# A minibinder against the flagellar protein FliT

Our target is the flagellar protein FliT, from an unclassified member of the Bacteroidota.

Target sequence: MSTSDRLDTLLRLGRQIREAAQAEEWDRATDLVTRRTKAFQKIGDEGEEGTSPSDMDRRKLQALFAQNESLAELFRCRRDEIEDELAQIGSLRRAQSSYRENSTESGALHDDLTG

Starting binder: MRFETVEELLDYIRRERFTQVMMIPEEDGRATVYAYRLEGEDGWVLRRLELRVSEERYDEAYDRAMAVVRQ

Here is the predicted structure of the unmutated complex.
Amino acid sequence: MSTSDRLDTLLRLGRQIREAAQAEEWDRATDLVTRRTKAFQKIGDEGEEGTSPSDMDRRKLQALFAQNESLAELFRCRRDEIEDELAQIGSLRRAQSSYRENSTESGALHDDLTG
Amino acid sequence: MRFETVEELLDYIRRERFTQVMMIPEEDGRATVYAYRLEGEDGWVLRRLELRVSEERYDEAYDRAMAVVRQ
Repeated sequence: MSTSDRLDTLLRLGRQIREAAQAEEWDRATDLVTRRTKAFQKIGDEGEEGTSPSDMDRRKLQALFAQNESLAELFRCRRDEIEDELAQIGSLRRAQSSYRENSTESGALHDDLTG
Repeated sequence: MRFETVEELLDYIRRERFTQVMMIPEEDGRATVYAYRLEGEDGWVLRRLELRVSEERYDEAYDRAMAVVRQ
């Protein structure tokens, strides 16, 4: 598989991730992110300085950097929404548990908040 | 190339004058970082790097790396 084909695959996966997120299909979006991450492992594996591929590969790579920035923001916003919801639930749980957890200073939110 | 701290990664990005980064979270407390710059008239450099970073600190590391390349 050529570098150009690998870049096309990554760009397609990125579009599919955005489409899944827009449809609020978050399990699908997460599965697609896993696939995209694995596909990244085949790019730049031996990459060092100096050699220019075609202009088309350069444009695709630059598009990929822009896409990744957009997707990172999308998932950050989703995590923030989840954290806000859990913080409201956590206020109730802190009231219930502070009586027991006074000495440990443990966090009020569960680790699954990030998932 | 592997970095044990965000500070080492940022120093490297600055020193090498990379202009774009993307960060891909990995399992087991690591992230893959791709750094990019134009070189000369027609060339470019792409580096694949690895950073040790917990899930909890990933967003901060990402934001700091983006801030460096956007200076």

Every structure and binding outcome here is computed, and none has been measured.

## The binder's first helix, first strand and adjoining loop

We begin with alanine in place of the binder's Asp11, and predicted binding stays about the same. Neither side chain, on the first helix, makes steady contact with FliT, so there is probably little to gain or lose. The starting design remains our baseline.

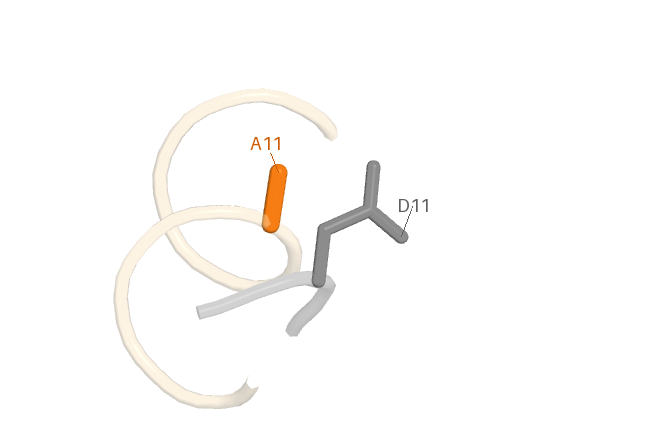
Alanine in place of Asp11, with no target residue near enough to draw; in close-ups the old side chain is gray, the new one orange and the target's residues blue. Dashes in these pictures mark polar contacts in a single prediction; the text goes by what most predictions agree on, which may be fewer bonds.

With isoleucine in place of Gln20, the modelled complex weakens sharply. Glutamine, on the first strand, rests against the target's Phe65, while the variant cannot be placed reliably on FliT. A greasy side chain might seem a natural partner for that ring, but the site may need glutamine's polar tip or its flexibility. We keep glutamine.

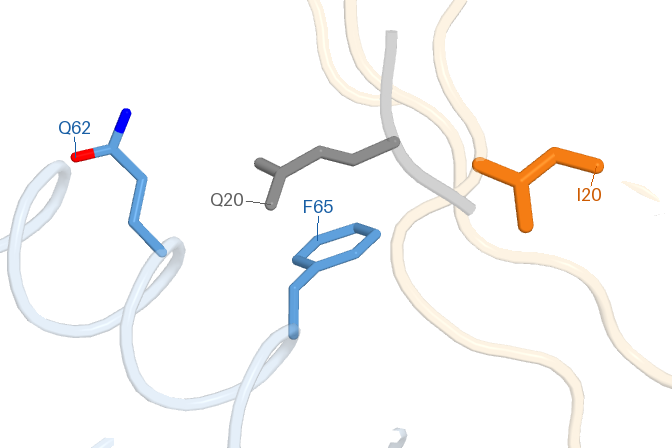
Isoleucine in place of Gln20, laid onto the earlier design's pose, with the target's Gln62 and Phe65.

Introducing glutamine in place of Glu26 raises the predicted affinity. This loop residue only grazes the target's Thr37 before, and grazes Thr37 and Gln41 afterwards; elsewhere, the binder's Tyr36 loses its contact with the target's Gln62. Those contacts explain little, though shedding a negative charge may help against a target with many acidic residues. This variant becomes the baseline.

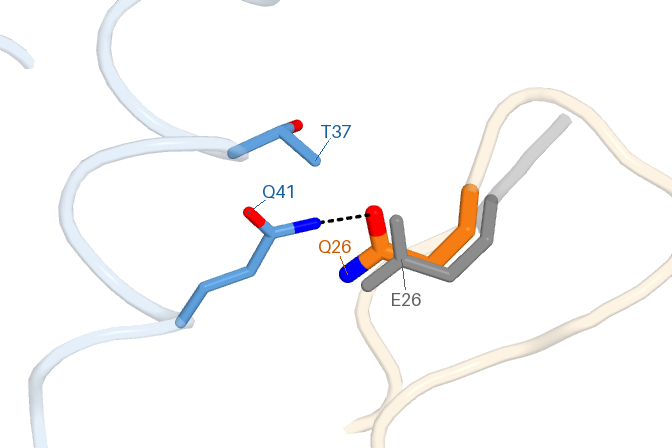
Glutamine in place of Glu26, with the target's Thr37 and Gln41.

## The second helix and the face of the sheet

After we put isoleucine in place of Tyr62, computed binding is weaker. From the binder's second helix, tyrosine lies against the target's Ala72, whereas isoleucine merely brushes the target's Arg76. The shorter, branched side chain probably cannot cover the surface that the ring does, and tyrosine stays.

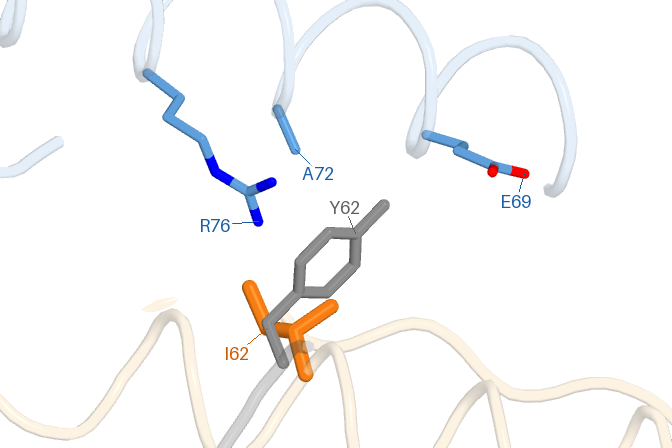
Isoleucine in place of Tyr62, with the target's Glu69, Ala72 and Arg76.

Once phenylalanine stands in place of Gln20, the expected affinity is far lower. We might imagine two rings stacking where glutamine meets the target's Phe65, but no dependable binding arrangement emerges. Two quite different hydrophobic shapes have now fared badly, which suggests that the site prefers something slender and polar. The baseline stands.

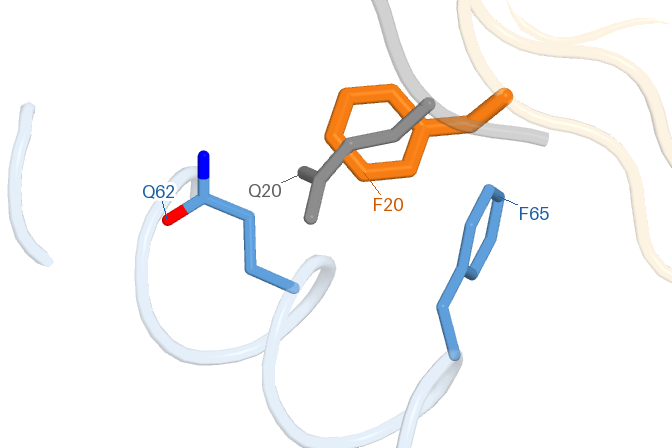
Phenylalanine in place of Gln20, with the target's Gln62 and Phe65.

The model says that tryptophan in place of Leu46 leaves the interface about as strong as before. Leucine, on the binder's third strand, touches the target's Phe65, and tryptophan leans on the target's Ile43 instead. One hydrophobic contact seems to pay for the other, so we stay with leucine.

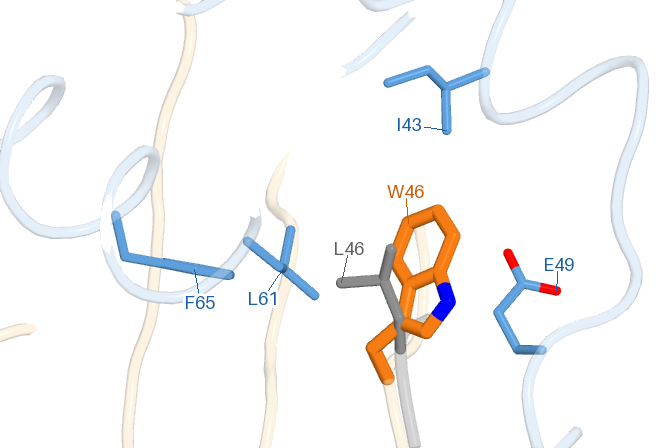
Tryptophan in place of Leu46, with the target's Ile43, Glu49, Leu61 and Phe65.

Next comes arginine in place of Asp59, and predicted binding falls steeply. Aspartate, on the second helix, forms salt bridges with the target's Arg76 and Arg79. Reversing the charge would bring three positive side chains together, a likely reason why the variant finds no convincing position on FliT. We drop the change.

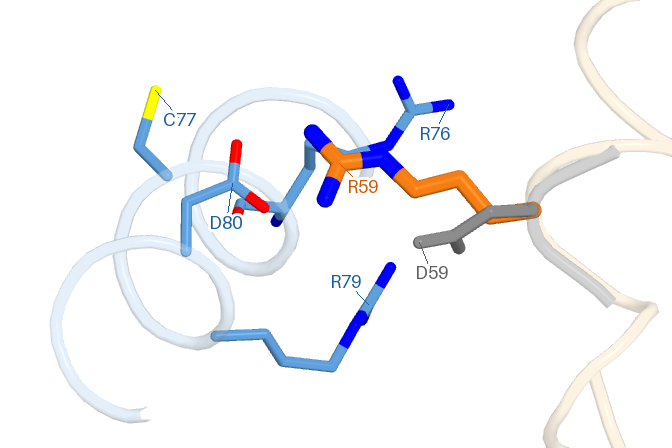
Arginine in place of Asp59, laid onto the earlier design's pose, with the target's Arg76, Cys77, Arg79 and Asp80.

With isoleucine in place of Leu46, the modelled complex weakens. The contact moves from the target's Phe65 to its Gly44, and the binder's Arg48 loses a hydrogen bond to the backbone of the target's Gln41. Tryptophan also gave up Phe65, but found a hydrophobic side chain in exchange; glycine, having none, probably offers less. Leucine stays.

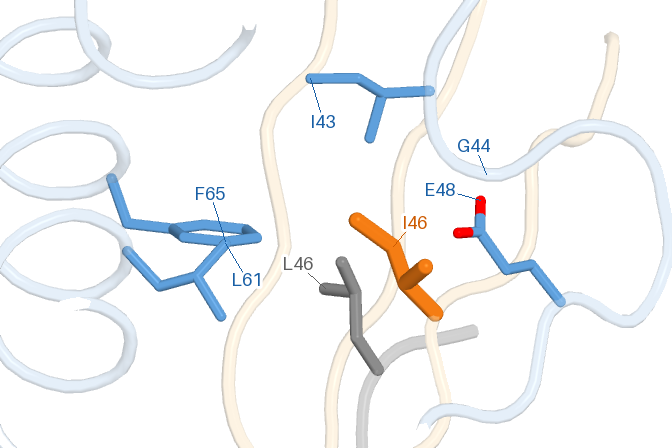
Isoleucine in place of Leu46, with the target's Ile43, Gly44, Glu48, Leu61 and Phe65.

Introducing tyrosine in place of Met22 greatly lowers the predicted affinity. Methionine reaches from the first strand to nestle among the target's Phe40, Leu64, Phe65 and Asn68. With tyrosine, the binder's placement becomes uncertain, perhaps because a rigid ring cannot follow a space that a flexible chain fills. We keep methionine.

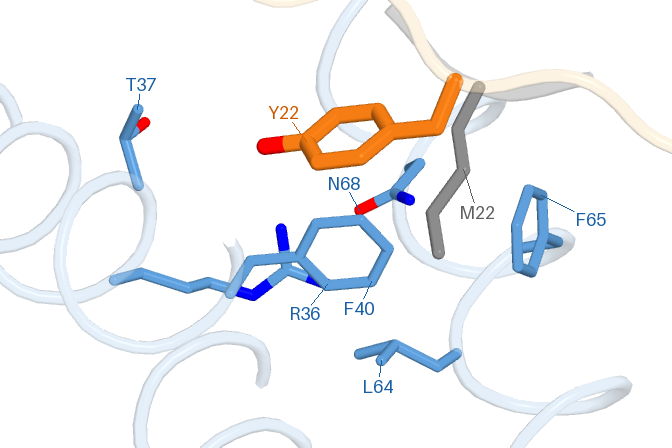
Tyrosine in place of Met22, with the target's Arg36, Thr37, Phe40, Leu64, Phe65 and Asn68.

After we try tryptophan in place of Met22, computed binding is also far weaker. Again there is no trustworthy complex in which to look for methionine's contacts. Tryptophan is larger than tyrosine and more hydrophobic, so their shared problem is plausibly bulk and stiffness. The baseline is unchanged.

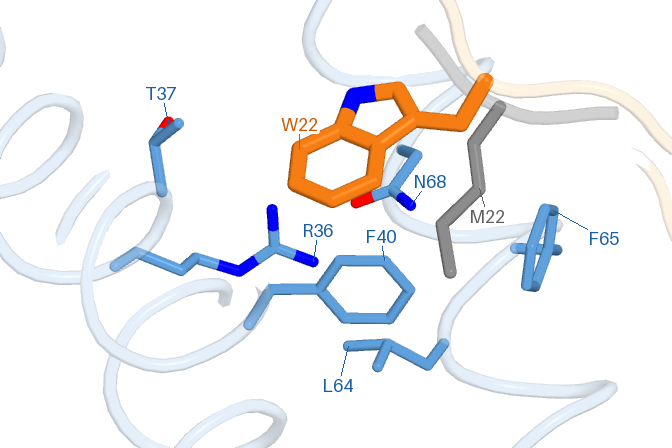
Tryptophan in place of Met22, with the target's Arg36, Thr37, Phe40, Leu64, Phe65 and Asn68.

Once glutamine is in place of Asp59, the expected affinity is lower. Salt bridges to the target's Arg76 and Arg79 give way to a hydrogen bond with Arg79. Notice the order at this position: negative does best, neutral is worse and positive is much worse. That points to charge attraction, and aspartate stays.

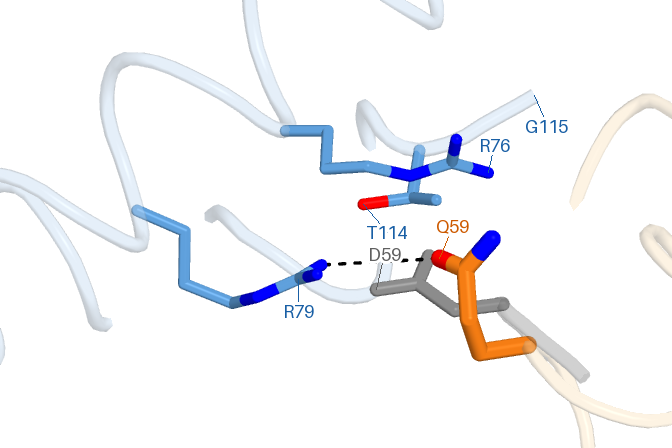
Glutamine in place of Asp59, with the target's Arg76, Arg79, Thr114 and Gly115.

## The margins of the interface

The model says that tyrosine in place of Trp44 strengthens the interface. On the binder's third strand, tryptophan touches the target's Pro53 and Leu61, while tyrosine keeps just Leu61. But the binder's Tyr34 now meets the target's Phe65, and its Tyr36 regains the target's Gln62. The smaller ring may let the whole sheet settle more closely. We take this as the baseline.

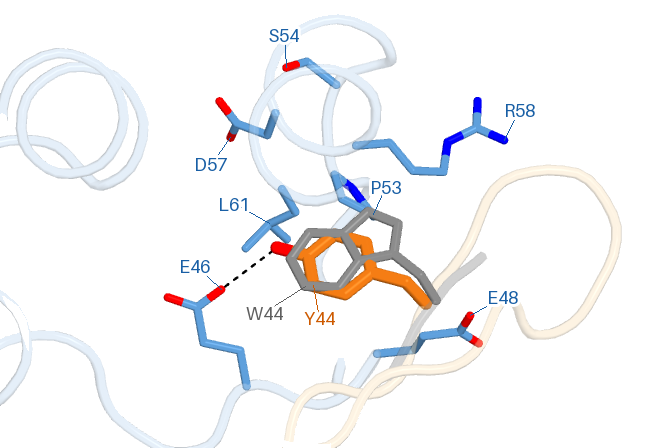
Tyrosine in place of Trp44, with target residues including Glu46, Pro53, Arg58 and Leu61.

Now we put leucine in place of Met66, and predicted binding goes up. Both side chains, on the second helix, lie against the target's Glu69, so the differences appear elsewhere. The target's Asn68 gains hydrogen bonds from the binder's Tyr62 and the backbone of its Met23, although the binder's Asp59 loses its salt bridge to the target's Arg76. Leucine may seat the helix a little differently, and we carry it forward.

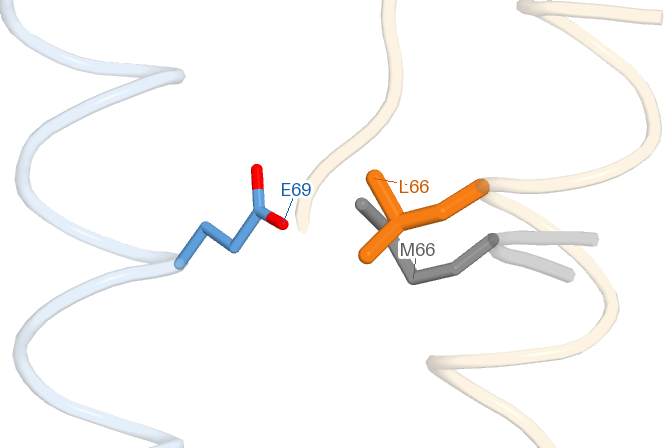
Leucine in place of Met66, with the target's Glu69.

With valine in place of Leu38, the modelled complex strengthens. Leucine, on the second strand, hardly reaches the target's Arg58, and valine has no steady target contact at all. Meanwhile, the binder's Arg48 gains hydrogen bonds to the backbone of the target's Ile43 and, through its own backbone, to the target's Asp45. Valine suits β-strands, so it may help indirectly by steadying the sheet. It joins the baseline.

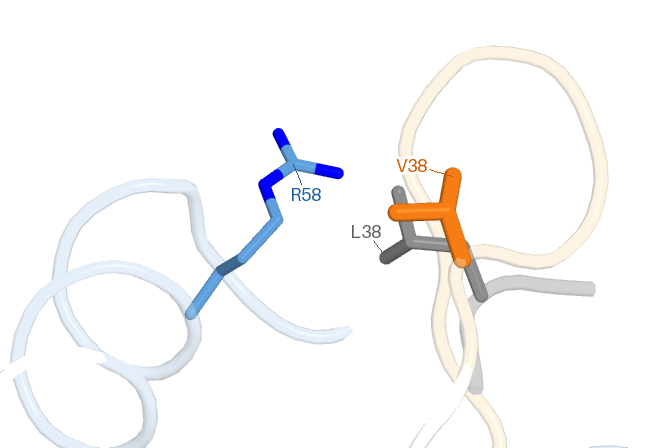
Valine in place of Leu38, with the target's Arg58.

## Along the target's helices and acidic loop

Introducing leucine in place of Met23 leaves the predicted affinity essentially unchanged. This first-strand residue hydrogen-bonds to the target's Asn68 through its backbone, which leucine does too. A salt bridge between the binder's Arg47 and the target's Glu48 disappears at no evident cost. We keep methionine.

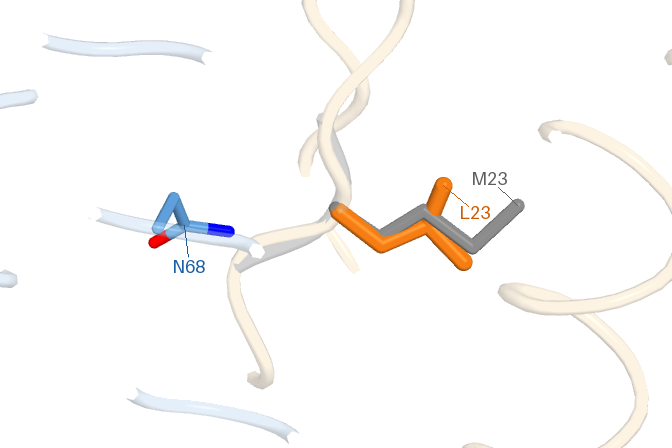
Leucine in place of Met23, with the target's Asn68.

After we put arginine in place of Leu46, computed binding is far weaker. In this baseline, leucine touches the target's Glu46 and Phe65 and shares a backbone hydrogen bond with Glu46. Arginine only skims the target's Gly47, Glu48 and Leu61. The binder's Tyr34 also loses its hold on the target's Ile43, and the backbone of the binder's Asp42 lets go of the target's Arg58. Despite the acids nearby, this spot seems to need a hydrophobic side chain, so leucine stays.

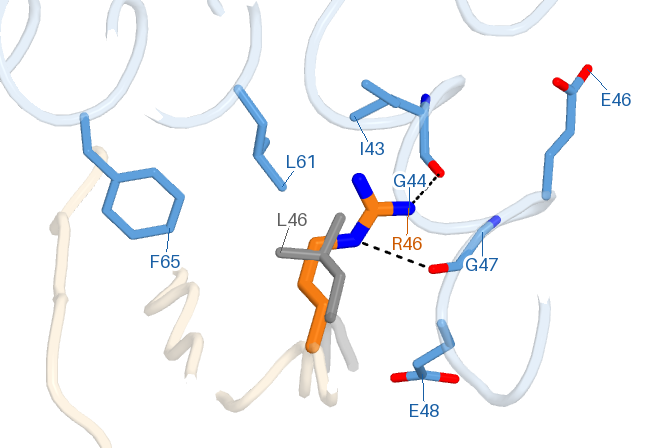
Arginine in place of Leu46, with target residues including Ile43, Glu46, Gly47, Glu48, Leu61 and Phe65.

Once serine is in place of Met23, the expected affinity is much lower. The backbone bond to the target's Asn68 survives, and new contacts form with its Thr37 and Asp45. However, the binder's Tyr34, Asp42 and Arg47 lose their respective links to the target's Phe65, Arg58 and Glu48. Since leucine was tolerated, hydrophobic bulk here may support the binder's own structure. We set serine aside.

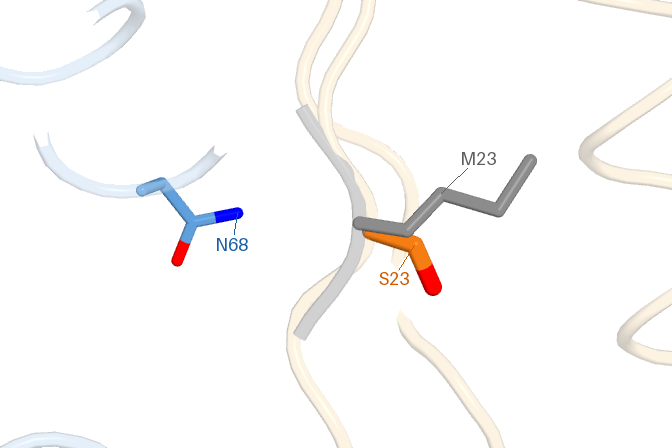
Serine in place of Met23, with the target's Asn68.

The model says that methionine in place of Gln26 leaves the interface about as strong as it was. Methionine rests on the target's Thr37, which glutamine only grazes, yet the closer contact brings no clear gain. That fits the idea that losing the original charge is what matters in this loop. Glutamine stays.

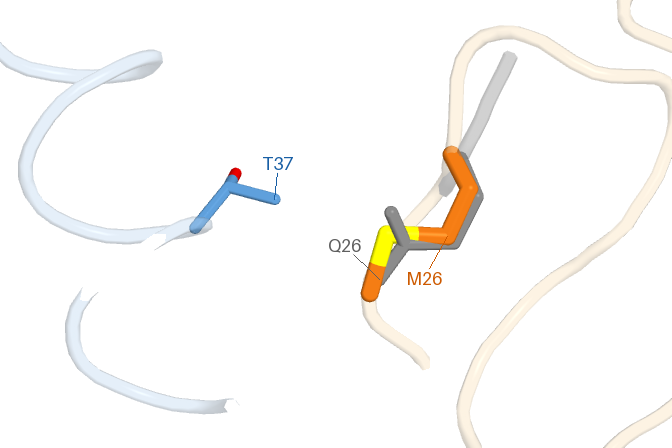
Methionine in place of Gln26, with the target's Thr37.

## What FliT wants from a binder

The best design carries four changes: glutamine in place of Glu26, valine in place of Leu38, tyrosine in place of Trp44 and leucine in place of Met66. It is predicted to bind far better than the starting design, with a confidently modelled interface.

Final binder: MRFETVEELLDYIRRERFTQVMMIPQEDGRATVYAYRVEGEDGYVLRRLELRVSEERYDEAYDRALAVVRQ

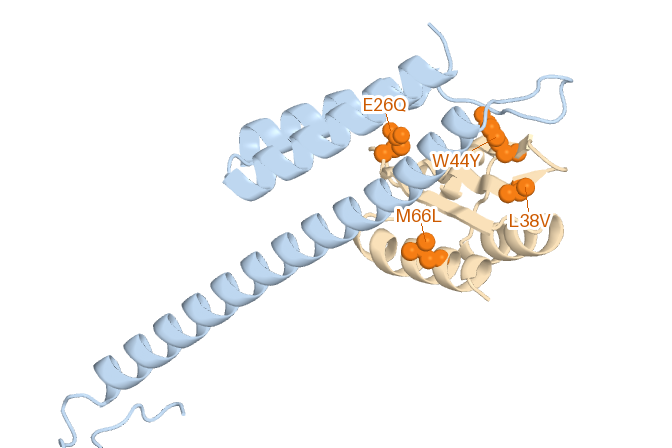
The whole final complex, with the target pale blue, the binder pale orange and the side chains that differ from the start as orange spheres.

The predictions favor a sheet that covers the target's hydrophobic patch of Phe40, Ile43, Leu61, Leu64 and Phe65. On the binder, that means flexible methionine at 22, polar glutamine at 20, leucine or tryptophan at 46, and tyrosine rather than tryptophan at 44. The binder's Ile24, Tyr34 and Tyr36 complete the cover, and its Arg47 and Arg48 hold the target's acidic loop, though none of these five was varied.

On the binder's second helix, the predictions favor a negative charge at 59, facing the target's Arg76 and Arg79, with tyrosine at 62 and leucine at 66 against the target's Asn68-to-Ala72 stretch. Its untested Asp63 and Arg70 add salt bridges. In supporting roles, they favor a sizeable hydrophobic residue at 23, a neutral one at 26 and valine at 38.

The changes to avoid, by these predictions, are large rings at 22, bulky hydrophobic residues at 20, serine at 23, arginine or isoleucine at 46, isoleucine at 62, and loss or reversal of the charge at 59.